# Substitutions in a minibinder against an XRE family transcriptional regulator

The target was an XRE family transcriptional regulator from Enterobacteriaceae.

Target sequence: MTGWELRIWRKSMLWSREKAAREFGVTQRTWHAWENAVQVDVTVWRTTQALSVRDLLPHMQGMRKADIIRRLENELGETAEDV

Starting binder sequence: SAEREAERKERLKRLVKAALLNQAERQKSQAIKSKKEAGKLSPAFLRKIYQLYREVKAEVENFNLDDLNDDNKEEVFEKLEEAIASKFAALAAQ

All structures and binding changes were computed predictions, not laboratory measurements.

## Helix 1 near the target's His59 and Asp55

Once serine 29 was changed to histidine, the design became a tighter binder in the prediction. Ser29 had only grazed the target's His59, whereas the larger histidine packed against it, probably filling a gap. This variant became the current lead.

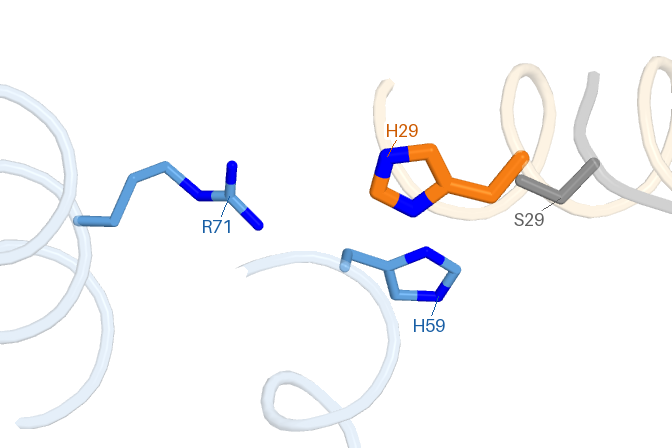
Serine 29 to histidine beside target His59 and Arg71, with the old side chain gray, the new one orange and target residues blue. Throughout, dashed lines are the polar contacts of just the one model drawn; the discussion ignores those that don't recur across predictions.

The arginine 26 to methionine variant was predicted to associate less readily than the current lead. Arg26 had packed against target Met13 and Leu14 and formed a salt bridge with Asp55. Uncharged methionine kept only the Leu14 contact, and a new hydrogen bond from binder Asn22 to the target's Ser12 backbone apparently did not compensate.

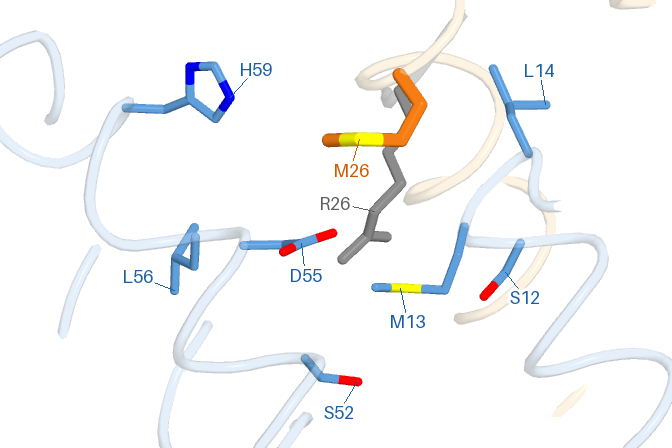
Arginine 26 to methionine, with target Ser12, Met13, Leu14 and Asp55.

## Helix 3 and the middle of helix 1

The next trial considered phenylalanine 77 to leucine, which worsened modelled binding. From helix 3, Phe77 had lain against target Ile8 and Lys11. The smaller leucine reached only Ile8, suggesting that the ring was needed to span both.

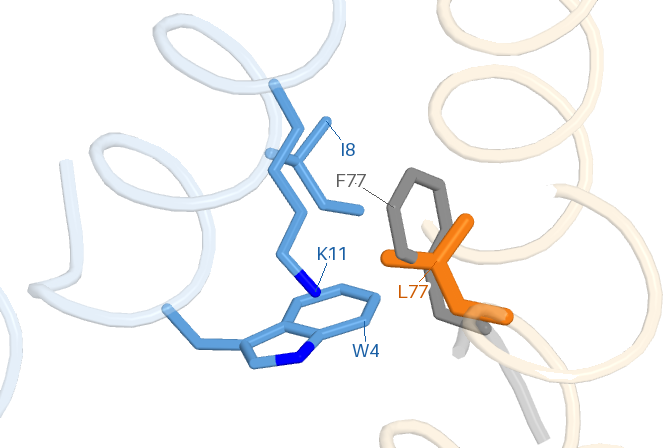
Phenylalanine 77 to leucine, with target Trp4, Ile8 and Lys11.

Lysine 73 was changed to aspartate, and predicted affinity fell sharply. The long lysine side chain had rested against target Trp4. With a short, negatively charged residue there, the binder could not be placed reliably, so its new contacts were unknown.

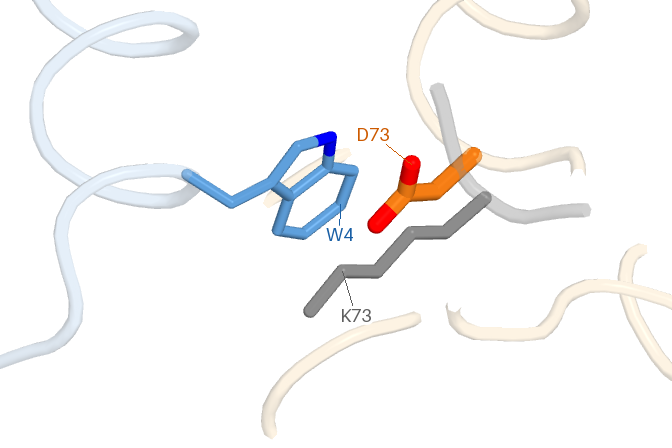
Lysine 73 to aspartate, with target Trp4.

The binder bearing phenylalanine 77 to glycine underperformed the current lead in the prediction. Lacking a side chain, Gly77 gave up the packing against target Ile8 and Lys11. Binder Glu74 gained contact with target Trp4, while binder Gln23 lost its contact with target Leu14.

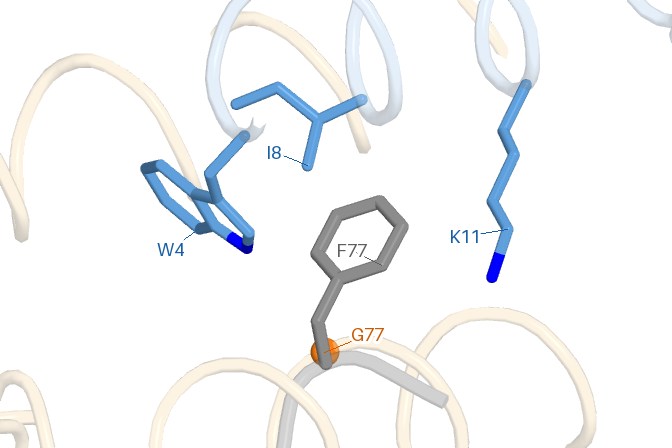
Phenylalanine 77 to glycine, with target Trp4, Ile8 and Lys11.

Once asparagine 22 in helix 1 was changed to leucine, the design became a far weaker predicted binder. Asn22 had only brushed target Ser12 and Glu75, and the variant gave no dependable bound arrangement. Leucine may have suited these polar surroundings poorly, but such light contacts did not explain so large a loss.

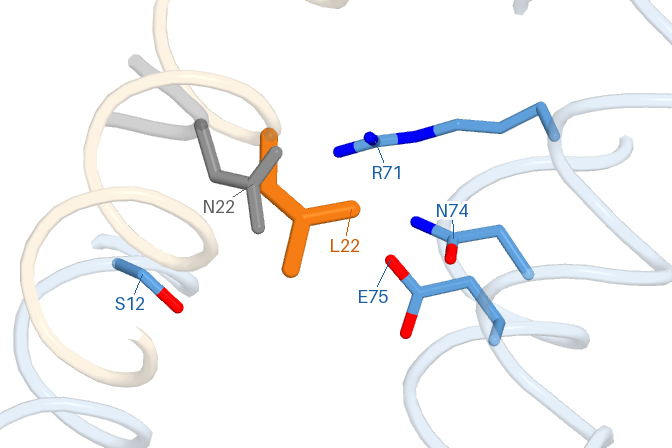
Asparagine 22 to leucine, with target Ser12, Arg71, Asn74 and Glu75.

The lysine 73 to glutamate variant was predicted to associate far less readily than the current lead. Glu73 still lay against target Trp4, although binder Ala19 lost contact with target Ile8. Touching Trp4 was evidently not enough, and the reversed charge was a plausible cause, since aromatic faces favor cations over anions.

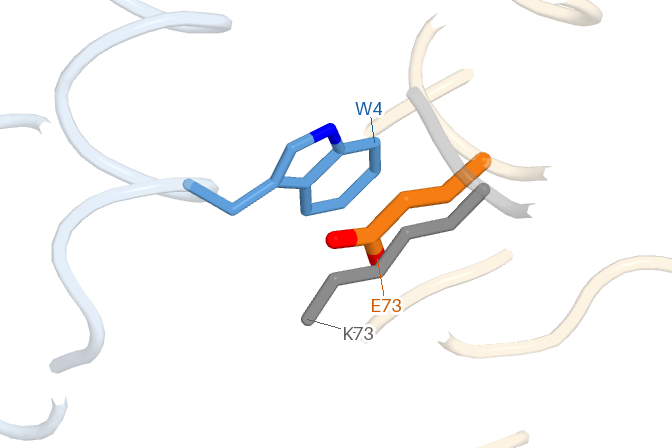
Lysine 73 to glutamate, with target Trp4.

Next came glutamate 74 to tryptophan, which worsened computed binding. Trp74 packed against target Trp4 and Arg7 but gave up the salt bridge to Arg7, and the bridge from binder Glu78 to target Lys11 also disappeared. The added packing seemed worth less than the charge pairing.

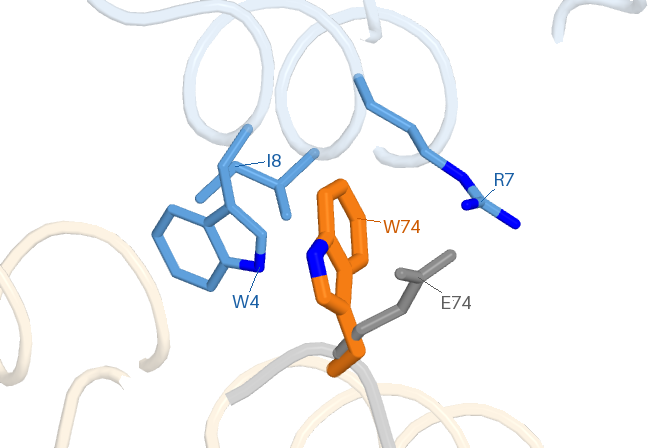
Glutamate 74 to tryptophan, with target Trp4, Arg7 and Ile8.

## Along the target's Trp4 to Leu14 segment

Glutamine 23 was changed to isoleucine, and predicted affinity improved. In the current lead, Gln23 of helix 1 had packed only against target Leu14. Ile23 covered Lys11 and Ser12 as well, and binder Arg26 gained a hydrogen bond to the target's Ser12 backbone. A branched hydrocarbon probably suited the nonpolar parts of this patch, and the substitution was carried forward with His29.

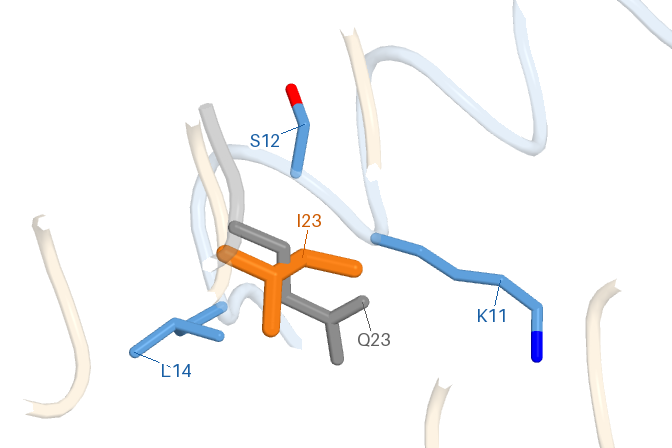
Glutamine 23 to isoleucine, with target Lys11, Ser12 and Leu14.

The binder bearing isoleucine 23 to leucine was predicted to perform like the current lead. Leu23 kept contact with target Ser12 and Leu14 but not Lys11, and binder Arg26 lost its hydrogen bond to Ser12. The patch appeared to accept either hydrophobic shape, and Ile23 was retained.

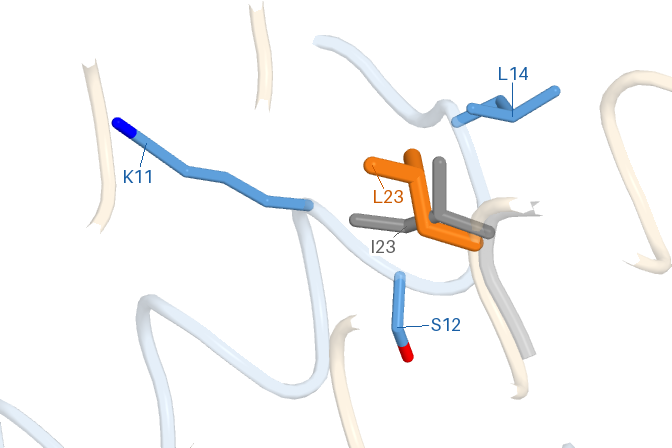
Isoleucine 23 to leucine, with target Lys11, Ser12 and Leu14.

Once glutamate 74 to tryptophan was introduced alongside Ile23, the design became a weaker predicted binder. Trp74 again traded the salt bridge with target Arg7 for packing against Trp4 and Arg7. Binder Glu78 now paired with that arginine without rescuing the variant, and binder Ala19 came away from target Ile8.

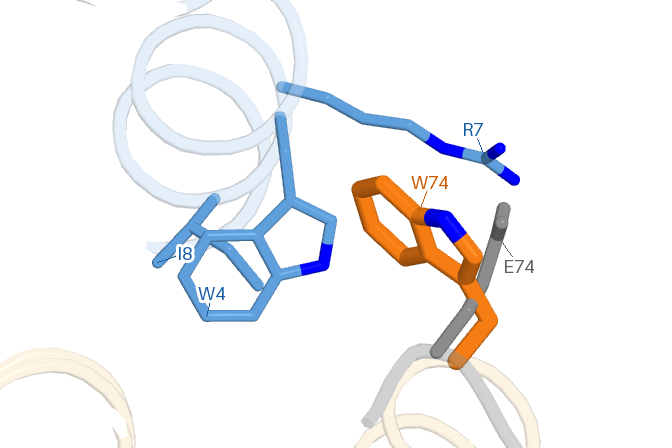
Glutamate 74 to tryptophan, with target Trp4, Arg7 and Ile8.

The arginine 26 to aspartate variant was expected to associate far less readily than the current lead. Asp26 kept contact with target Leu14 but lost Ser12, Met13 and the salt bridge to Asp55, which may now have repelled it. The binder shifted on the target, forming some new contacts but losing others, including those from its Asn22 to target Arg71 and its Ile23 to target Lys11.

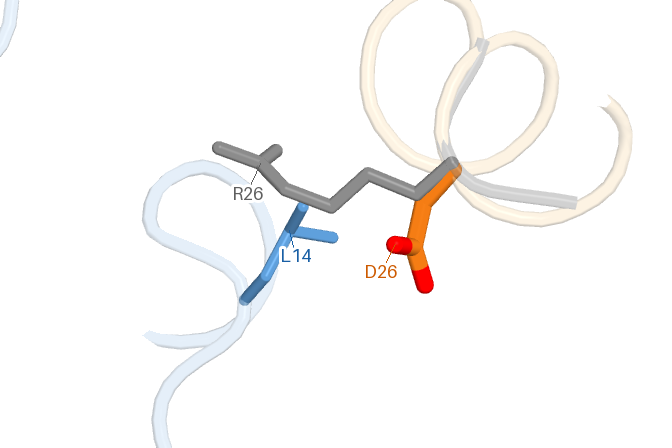
Arginine 26 to aspartate, with target Leu14 and the old binder superimposed on the new pose.

The following trial considered phenylalanine 77 to valine, which weakened modelled binding. Like leucine, valine touched target Ile8 but not Lys11, and binder Ala19 also lost its packing against Ile8. Hydrophobic character without the ring's reach again seemed insufficient.

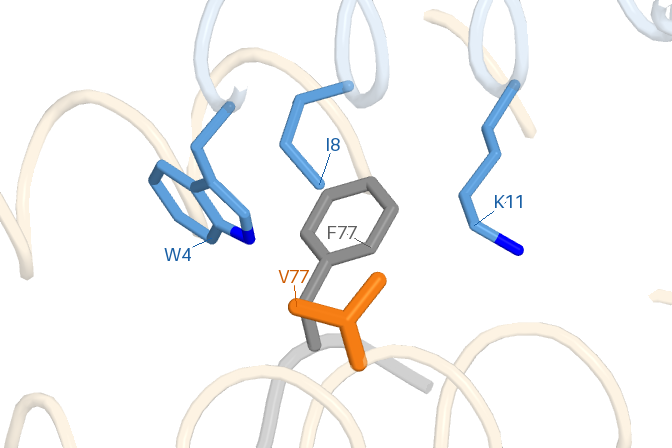
Phenylalanine 77 to valine, with target Trp4, Ile8 and Lys11.

## Around the target's Glu75, Trp4 and His59

Asparagine 22 was changed to tyrosine, and predicted affinity was roughly maintained. Asn22 had by now formed a hydrogen bond with target Arg71; Tyr22 instead packed against that residue and hydrogen-bonded to target Glu75. Its polar hydroxyl may explain why it was tolerated where leucine had not been. Asn22 stayed.

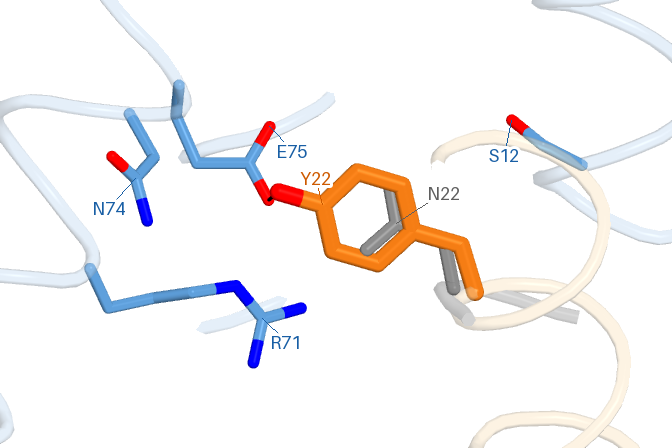
Asparagine 22 to tyrosine, with target Ser12, Arg71, Asn74 and Glu75.

The binder bearing lysine 73 to phenylalanine greatly underperformed the current lead in the prediction. Phe73 kept contact with target Trp4 and added Ile8, while binder Ala19 lost its own contact with Ile8. All three replacements of Lys73 had removed a positive charge, suggesting that the charge mattered more than packing alone.

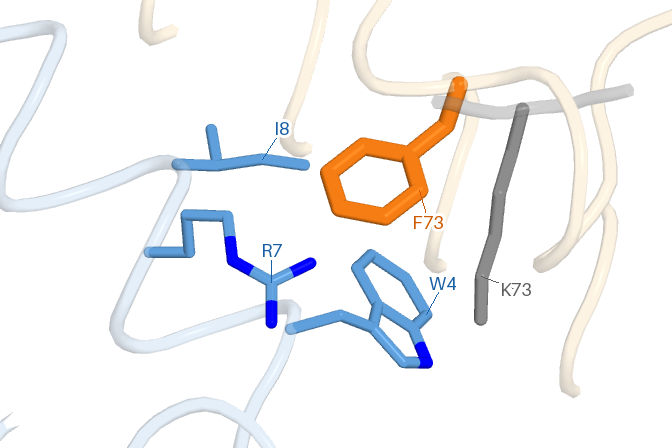
Lysine 73 to phenylalanine, with target Trp4, Arg7 and Ile8.

Next came alanine 18 to lysine in helix 1, which improved computed binding. Ala18 had made no consistent contact, whereas Lys18 hydrogen-bonded to the backbone of target Asn74. Its length probably brought a donor within reach of an unused site, and it joined the current lead.

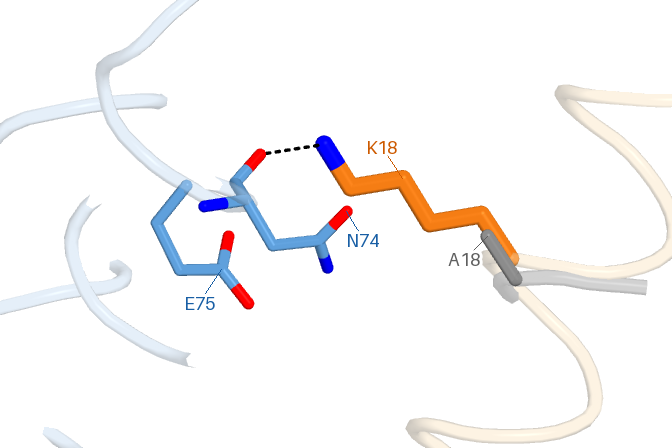
Alanine 18 to lysine, with target Asn74 and Glu75.

Leucine 15 was changed to isoleucine, and predicted affinity stayed about the same. Both isomers packed against target Glu5. Binder Lys18 gained a salt bridge with target Glu75, perhaps offsetting packing lost elsewhere against target Trp4 and Ile8. Leu15 was kept.

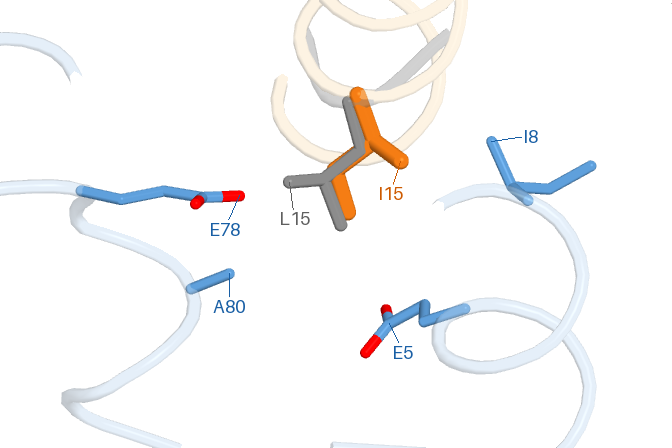
Leucine 15 to isoleucine, with target Glu5, Ile8, Glu78 and Ala80.

The binder bearing histidine 29 to arginine was predicted to perform much like the current lead. Arg29 preserved the packing and hydrogen bond with target His59 and added a salt bridge to Asp55, while binder Lys18 paired with target Glu75. However, Arg29 also lay near the like charge of target Arg71, which may have cancelled the gains. His29 remained.

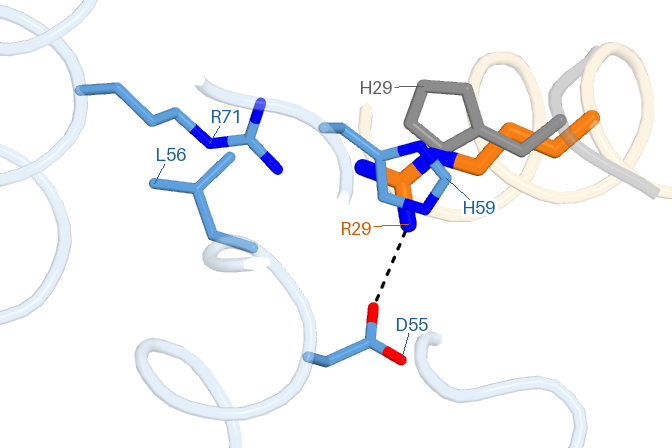
Histidine 29 to arginine, with target Asp55, Leu56, His59 and Arg71.

## The interface as a whole

The best design combined serine 29 to histidine, glutamine 23 to isoleucine and alanine 18 to lysine. It had a confidently modelled interface and was predicted to bind far better than the start.

Final binder sequence: SAEREAERKERLKRLVKKALLNIAERQKHQAIKSKKEAGKLSPAFLRKIYQLYREVKAEVENFNLDDLNDDNKEEVFEKLEEAIASKFAALAAQ

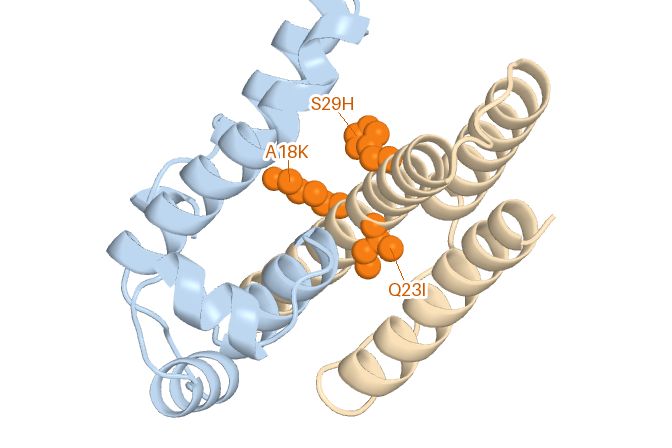
The final complex, with the target pale blue, the binder pale orange and side chains that differ from the start as orange spheres.

On binder helix 1, the predictions favored arginine at 26, pairing with target Asp55 and lying against Met13 and Leu14, and isoleucine or leucine at 23 over target Ser12 and Leu14. They also favored lysine at 18 reaching target Asn74, histidine or arginine at 29 against target His59, and a hydrogen-bonding residue such as asparagine or tyrosine at 22. Position 15 accepted leucine or isoleucine.

On binder helix 3, they favored lysine at 73 against target Trp4, glutamate at 74 opposite target Arg7, and phenylalanine at 77 spanning target Trp4, Ile8 and Lys11. The changes most strongly disfavored were an acid or phenylalanine at 73, aspartate at 26 and leucine at 22, followed by methionine at 26, tryptophan at 74 and smaller side chains at 77.